# Fitting a nanobody to a hydantoinase B/oxoprolinase domain

A tyrosine in one of the target's loops offered a broad aromatic face to the starting nanobody, whose framework, CDR1 and CDR2 all met it. The target was a hydantoinase B/oxoprolinase domain-containing protein from Pseudomonadota. Every structure here, and every gain, loss or tie, was computed rather than measured.

Target sequence: MRRTRGHPLGDGLNHGNAPISTATIPPLEILEAAYPIKFREWSLRQDSGGVGENRGGLGAVYEIELLEEEAKAFIFGERSKFAPPGVVGGGDGALNKFSYEHQNEFKSPPLASKMVNISLFKGQAVRLETPGGGGYGKAYKRKIDSVLNDVKLEYISSALASSEYGVVINEEGEVDEGKTFASRKKIRQTR

Starting nanobody (VHH): QVQLQESGGGLVQAGGSLRLSCAASGSISGIIISGWYRQAPGKEREFVAAIVLGILFLYADSVKGRFTISRDNAKNTVYLQMNSLKPEDTAVYYCAVFRLGPDTSTYWGQGTQVTVSS

Here is the predicted structure of the unmutated complex.
């Protein structure tokens, strides 16, 4: 599923033309009846869209547990080192990330190479975190209400809202106007 | 909507090989599983092979070591290389894809006949 870059008229699309947030509980029973796998996680990848006045689209997180005795995973990482670029001062989208479960720990492949052949056994999982799109424009120019909405929808963390967008959100989930003004002034002067 | 076009079936002698192809077109964004099923006369449709998220490769026990599933992303085509064919591999082979979207669904091809003579 490909994510789009933010552009002058708006944010990039999450999950291309298909919103995963409305499919957080897809018909997994049909999948799990047809294939020897179980979905542990199927969600939007928080903070994966490039920062900007118009944010890049989010990637997804898939974590899939193997239910048969053994299978092979081939990690094809030709895009593992290339982030979808930001433009006009926007930040890059998150890189794809592959990991696999071994001895109850998730491990990354030894090198970000073209292909790694991994043996999986029953009860172990693979995790795919797909790329986000690049952002458009400087993050501190993003509408404060849009940043707040992003945090409420869990598209970005409150930490990212503060550090990149200069929007400070209190424990009640409301924008701290004074701290936000000060933070954005500081970001504007240094960036 | 996804359209699947299968090809490569036919008649082959035991021990021979065939390569099935399944070209996908239409709204192919969001396909997360591509695979093959087969149905012999008088039997239920059974799983043969699949690629999940482009990284996990699954095979039915009856075909492991003989069949190989692969994908050409540029052509949106999935292949099934069938080697060391046996008469019990005789069946109609169906391509199937699972697509996420507003109408999350499995899409099926029309099937291609594989007949293995002794």
């Amino acid at each position: 599923m490909r994510r789009t870059r933010g552009h002058p008229l708006g944010d990039g699309l999450n999950h291309g033309n298909a919103p995963i947030s409305t499919a957080t509980i897809p018909p997994l029973e049909i999948l799990e009846a047809a294939y020897p796998i179980k979905f542990r996680e199927w969600s939007l990848r928080q903070d994966s869209g490039g920062v900007g006045e118009n944010r890049g689209g989010l990637g997804a997180v898939y974590e899939i547990e193997l239910l048969e005795e053994e299978a092979k995973a081939f990690i094809f990482g030709e895009r593992s080192k290339f982030a979808p670029p930001g433009v006009v001062g926007g930040g890059d989208g998150a890189l794809n990330k592959f990991s696999y479960e071994h001895q109850n720990e998730f491990k990354s492949p030894p090198l970000a190479s073209k292909m790694v052949n991994i043996s999986l056994f029953k009860g172990q999982a693979v995790r795919l975190e797909t790329p986000g799109g690049g952002g458009y424009g400087k993050a501190y120019k993003r509408k404060i209400d849009s940043v707040l909405n992003d945090v409420k929808l869990e598209y970005i963390s409150s930490a990212l809202a503060s550090s990149e967008y200069g929007v400070v959100i209190n424990e009640e989930g409301e924008v701290d106007e004074g701290k936000t003004f000060a933070s954005r002034k500081k970001i504007r002067q240094t960036r | 909507q996804v359209q699947l076009q299968e090809s490569g079936g036919g008649l082959v002698q035991a021990g021979g090989s065939l390569r099935l192809s399944c070209a996908a077109s239409g709204s192919i964004s969001g396909i997360i599983i591509s695979g093959w099923y087969r149905q012999a006369p008088g039997k239920e449709r059974e799983f043969v092979a699949a690629i999940v998220l482009g990284i996990l490769f699954l095979y039915a026990d009856s075909v492991k070591g003989r069949f190989t599933i692969s994908r050409d992303n540029a052509k949106n085509t999935v292949y099934l290389q069938m080697n060391s064919l046996k008469p019990e591999d005789t069946a109609v082979y169906y391509c199937a894809v699972f697509r996420l979207g507003p109408d999350t669904s499995t899409y099926w091809g029309q099937g291609t006949q594989v007949t293995v003579s002794s």

Numbering is sequential along each chain and follows no antibody scheme. The tyrosine was target Y35. Nearby, the binder's CDR2 made backbone hydrogen bonds with target K72 and F74, while CDR1 and CDR3 touched target W42. Each design added substitutions to the incumbent, the best binder so far, and was compared with it.

## CDR2 and the loops beside it

Consider L58H, which was predicted to worsen binding. Binder L58 had rested on target P36, and the histidine variant could not be placed reliably. A polar ring may have suited this nonpolar spot poorly.

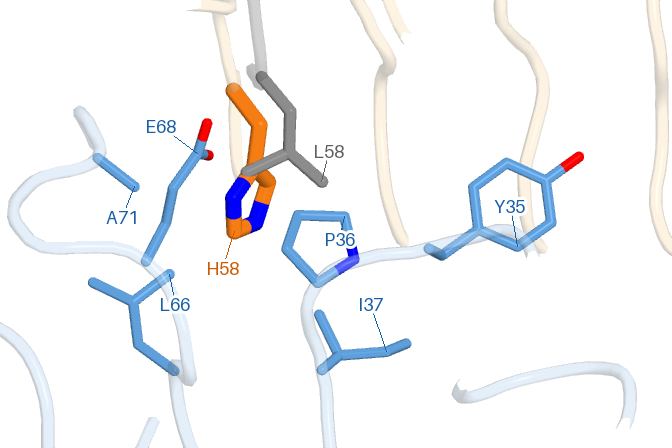
L58H near target Y35, P36 and E68, with the old side chain gray, the new one orange and target residues blue. These views use one predicted model apiece and draw its polar contacts as dashes; a bond that most other predictions lack is treated as absent in the text.

What L56W+L100V did to predicted binding was reduce it. Binder L56 had only grazed the target, whereas tryptophan lay against target I37, I64, E65, A73, L120 and V126. Valine at 100 kept leucine's contact with target W42. The fuller packing did not explain the loss, and neither substitution could be blamed alone.

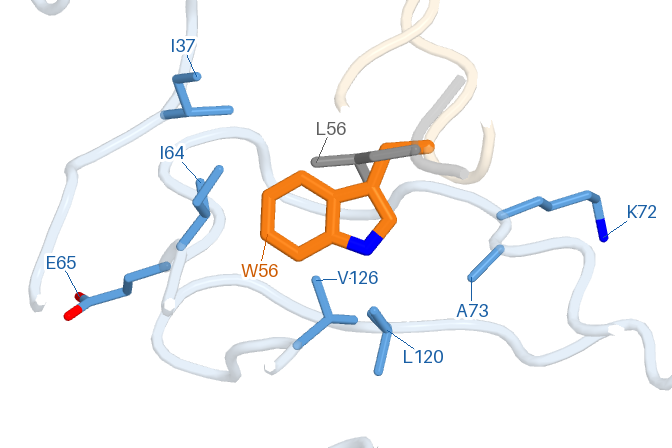
L56W among target I37, I64, A73, L120 and V126.

Predicted binding after L56Q+L100I was far weaker. No dependable pose emerged. Isoleucine preserved the hydrophobic character beside target W42, so the polar glutamine near target I37 and L120 was the likelier cause, though it was not tested alone.

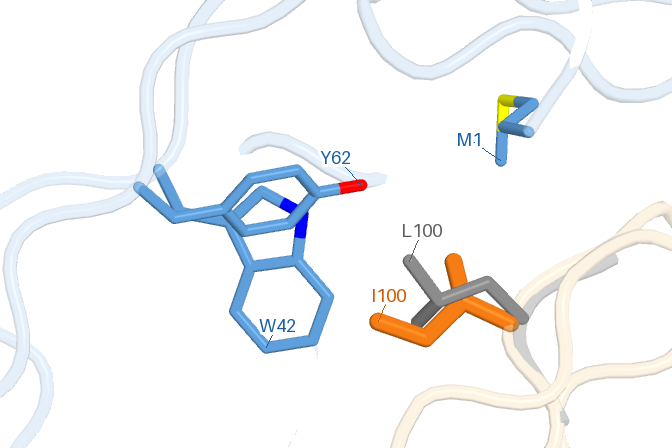
L100I near target W42 and Y62, laid onto the earlier design's pose.

The binder with I33A+F98I was a comparable hit to the incumbent in the predictions. Alanine still reached target Y35, while binder position 98 traded target L31 for I30 and Y35. Neighbouring contacts came and went, perhaps offsetting one another, and the incumbent stayed.

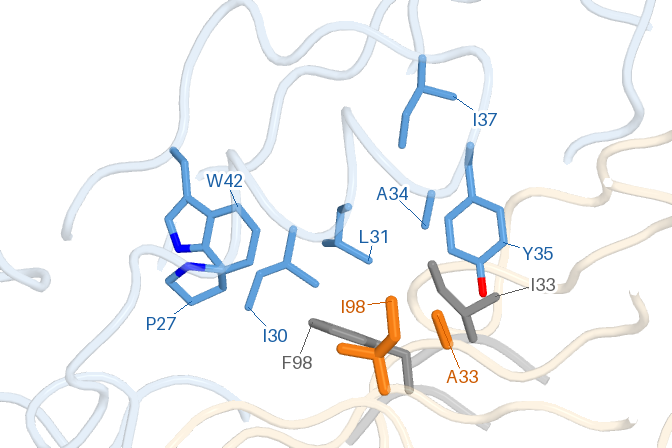
I33A and F98I around target I30, L31 and Y35.

## CDR2 along the target's strands

Incorporating L53Y+F57K sharply reduced predicted affinity. Binder L53 had nestled among target Y62, I64 and L128, and binder F57 had covered target F74. The variant had no trustworthy pose. Tyrosine may have crowded the first site, or lysine's charge may have suited the second poorly.

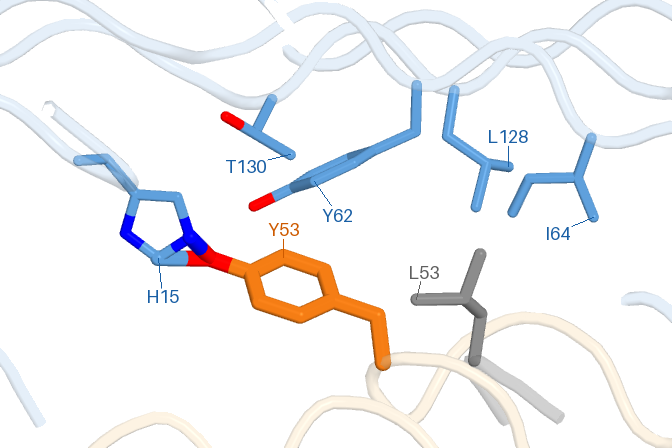
L53Y beside target Y62, I64 and L128.

Next came G30F+L56P, which was predicted to worsen binding greatly. Binder G30 had no lasting contact, L56 had only light ones, and the new complex was too uncertain to read. Proline restricts the backbone and lacks an amide hydrogen, so it may have distorted the stretch paired with target K72 and F74. Losing glycine's flexibility could also have mattered.

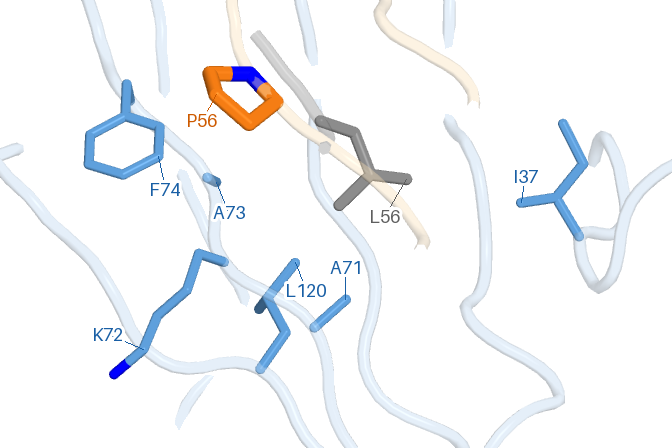
L56P near target K72, A73 and F74, laid onto the earlier design's pose.

The F57M variant did essentially nothing to predicted binding. Like phenylalanine, methionine lay on target F74 and kept the backbone hydrogen bond to target K72. An aromatic ring seemed unnecessary here, but the tie left the incumbent in place.

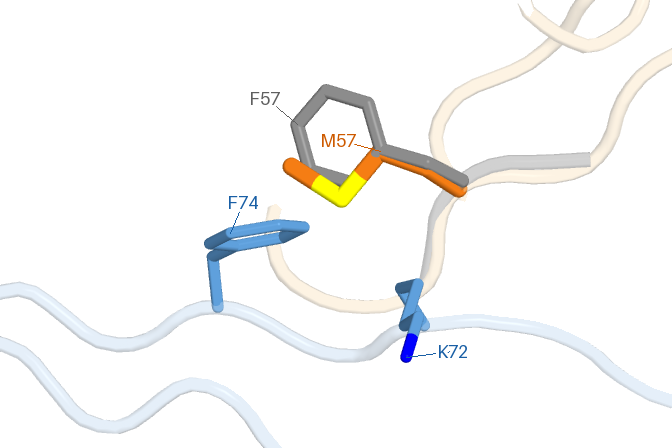
F57M beside target K72 and F74.

Binding after I55F+F57T was computed to be weaker. Phenylalanine at 55 added target L128 to isoleucine's contacts with target F98 and V126, and threonine added a hydrogen bond to the backbone of target K72. However, binder F47 left target Y35. Extra bulk at 55 or polarity at 57 may have cost more than the new contacts supplied.

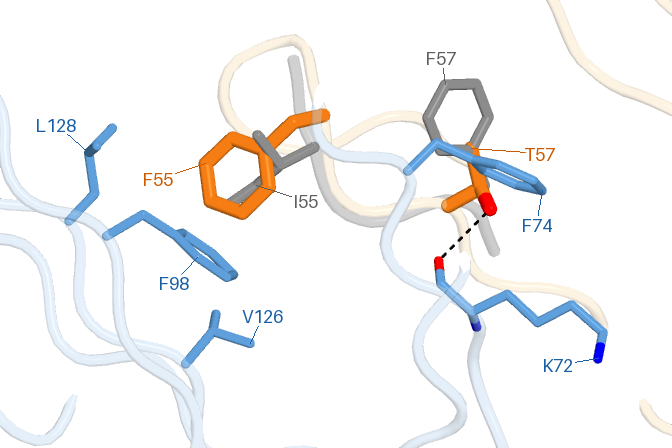
I55F and F57T against target K72, F74, F98, V126 and L128.

The binder with L53V was predicted to match the incumbent and was not kept. The shorter side chain held target I64 and L128 but no longer reached Y62, suggesting that this pocket tolerated a smaller aliphatic residue.

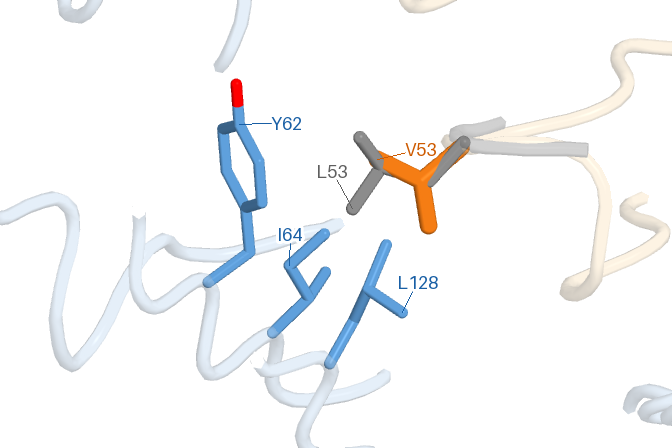
L53V with target Y62, I64 and L128.

Incorporating L53I+I55V boosted predicted affinity, making this design the incumbent. Isoleucine at 53 retained all of leucine's partners. Valine at 55 gave up target V126 but kept target F98 and the backbone bond to F74, while binder I32 gained target Y62. A better fit of these compact, branched side chains was plausible, although their separate contributions were unknown.

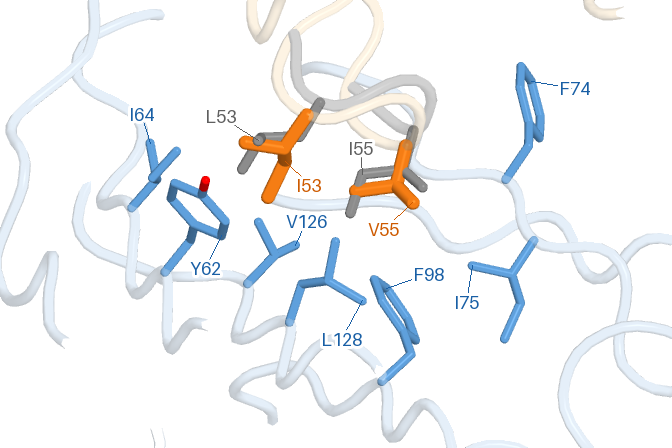
L53I and I55V among target Y62, I64, F74, F98 and L128.

## Around target Y35 and the CDR1 edge

Consider V52I, which improved predicted binding and was carried forward. Valine had touched target I37. Isoleucine, one carbon larger, lay against target Y35 instead, and binder L58 also gained contact with that tyrosine. This lone substitution probably helped by enclosing the ring more snugly.

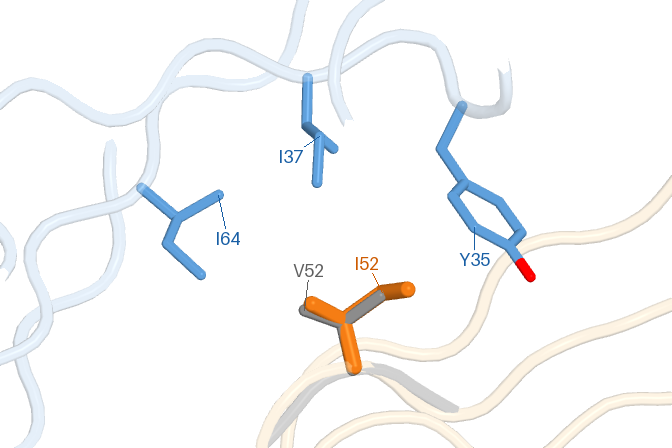
V52I near target Y35, I37 and I64.

What I33F+F98R did to predicted binding was reduce it severely. Phenylalanine at 33 kept target Y35 but lost L31, and arginine only brushed L31 where binder F98 had covered target P27 and L31. The pose moved, breaking binder Y37's hydrogen bond to target Y35 and binder K64's salt bridge with target E68. Charge on this nonpolar patch, bulk at 33, or both may have displaced it.

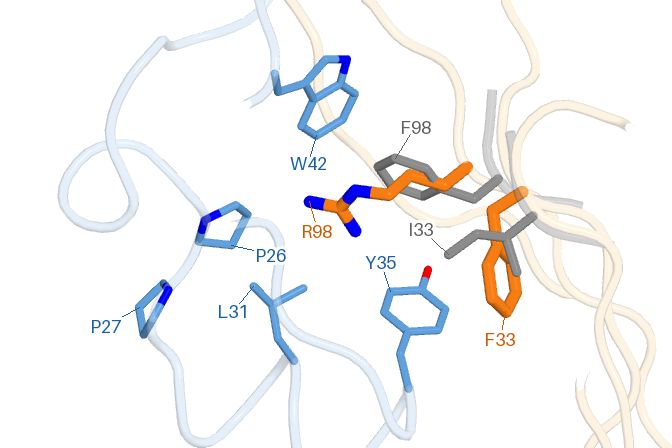
I33F and F98R near target P27, L31 and Y35.

Predicted binding after S29D was about the same, and serine stayed. Aspartate lay against target R2, which serine had scarcely reached. Despite the opposite charges, no salt bridge appeared, and this peripheral contact seemed to count for little.

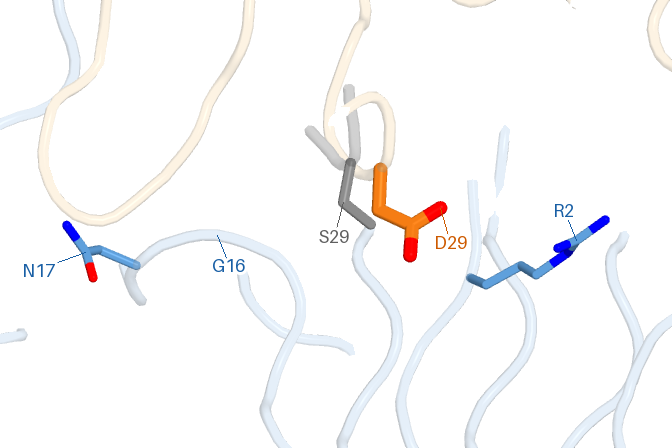
S29D beside target R2 and N17.

## CDR3 and the CDR2 flank

The binder with F57V+L100Y was a stronger predicted hit and became the incumbent. Valine preserved the contacts with target K72 and F74. Binder L100 had packed only on target W42, whereas tyrosine also spread over target T24, I25, P26 and P27 and hydrogen-bonded to the T24 backbone. Aromatic rings pack well against prolines, so tyrosine probably supplied the gain, though it was not tested alone.

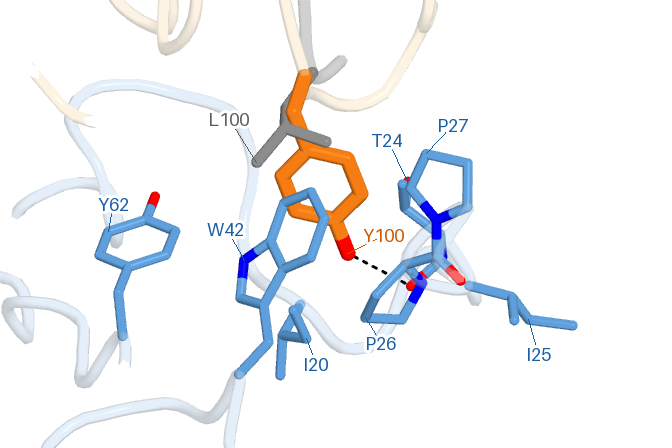
L100Y among target T24, I25, P26, P27 and W42.

Incorporating L58W+G101K greatly reduced predicted affinity. Tryptophan kept target P36 but lost Y35, and lysine, like glycine before it, hardly met target N17. Binder I53 left target L128, and binder K64 lost its salt bridge to target E68. The large ring may have wedged CDR2 away, although replacing glycine could also have strained CDR3.

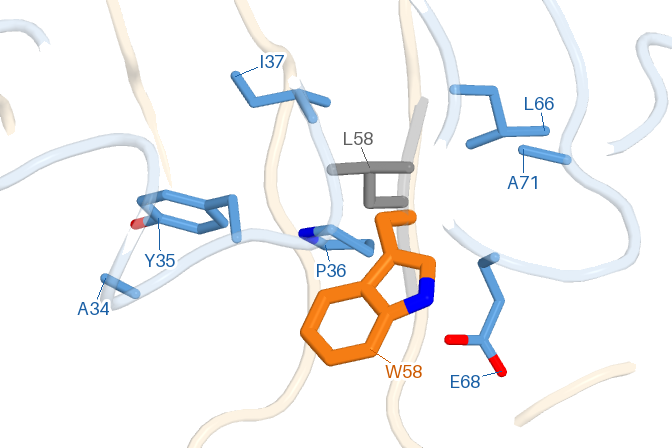
L58W near target Y35, P36 and E68.

Then came F98I+Y100L, which was predicted to worsen binding. Isoleucine lost target P27 and only skimmed L31. Leucine retained target W42 but gave up the T24 hydrogen bond and the packing from T24 to P27. Since F98I had earlier been tolerated alongside I33A, the loss of tyrosine was the likelier cause.

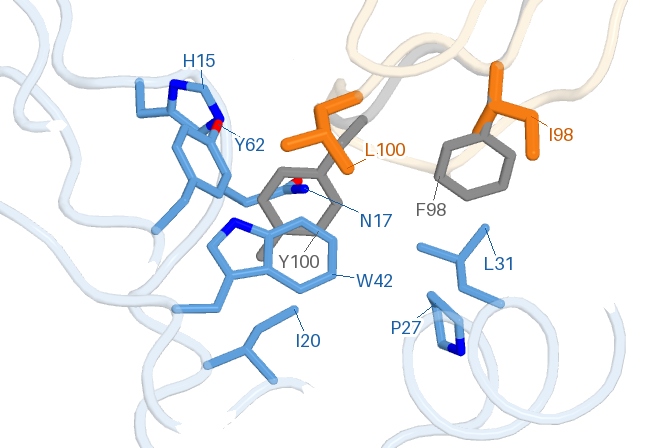
F98I and Y100L near target P27, L31 and W42.

The Y100W+P102R variant made essentially no difference to predicted binding and was set aside. Tryptophan lacked the bond to target T24 but covered target H15, P26 and W42. Arginine kept proline's contact with target A18 and lost N17. Another aromatic ring apparently could stand in at 100.

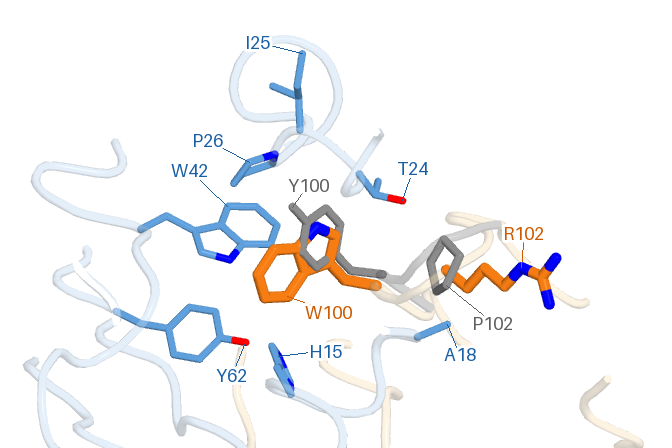
Y100W and P102R near target H15, A18, P26 and W42.

Binding after Y59T+Y100H was also computed to be about the same, leaving the incumbent unchanged. Binder Y59 had only grazed target E68, and threonine made no lasting contact. Histidine lay on target T24, P27 and W42 without the hydrogen bond, again suggesting that the ring mattered more than tyrosine's hydroxyl.

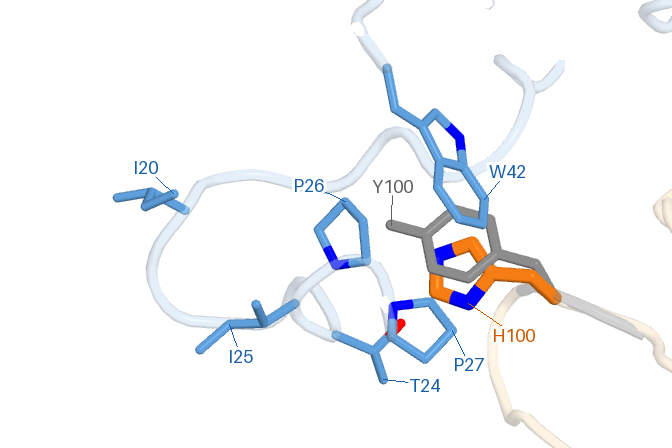
Y100H among target T24, P27 and W42.

## The whole interface

The best design overall carried V52I+L53I+I55V+F57V+L100Y. It was predicted to bind far better than the starting nanobody, with a confidently modelled interface.

Final sequence: QVQLQESGGGLVQAGGSLRLSCAASGSISGIIISGWYRQAPGKEREFVAAIIIGVLVLYADSVKGRFTISRDNAKNTVYLQMNSLKPEDTAVYYCAVFRYGPDTSTYWGQGTQVTVSS

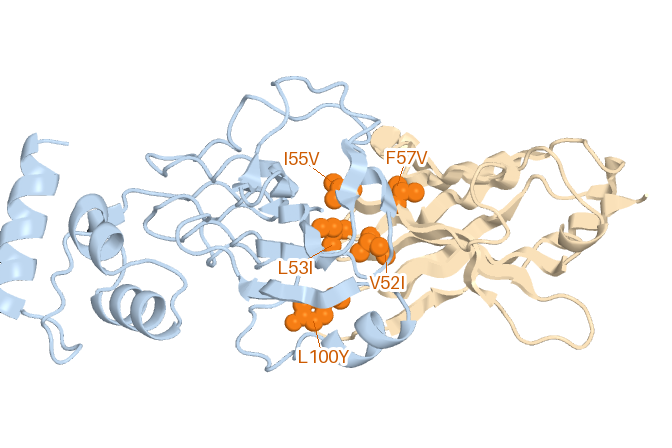
The final complex, with the target pale blue, the binder pale orange and the side chains that differ from the start as orange spheres.

The predictions favored compact hydrophobic side chains along the binder's CDR2: isoleucine at 52 and leucine at 58 against target Y35, isoleucine at 53 among target Y62, I64 and L128, and valine at 55 against target F98. Position 57 accepted phenylalanine, methionine or valine over target F74. The backbones of 55 and 57 paired with target F74 and K72.

In CDR3, the predictions favored an aromatic ring at 100, between target W42 and the T24 to P27 loop, and a nonpolar residue at 98 near target L31. The binder's framework added Y37's hydrogen bond to target Y35 and K64's salt bridge to target E68.

The predictions disfavored histidine at 58 and every design that replaced L56. Designs with bulkier rings at 33, 53, 55 or 58, or positive charge at 57, 98 or 101, also lost ground, although those substitutions all came in pairs. Extra contacts alone did not reliably improve predicted binding.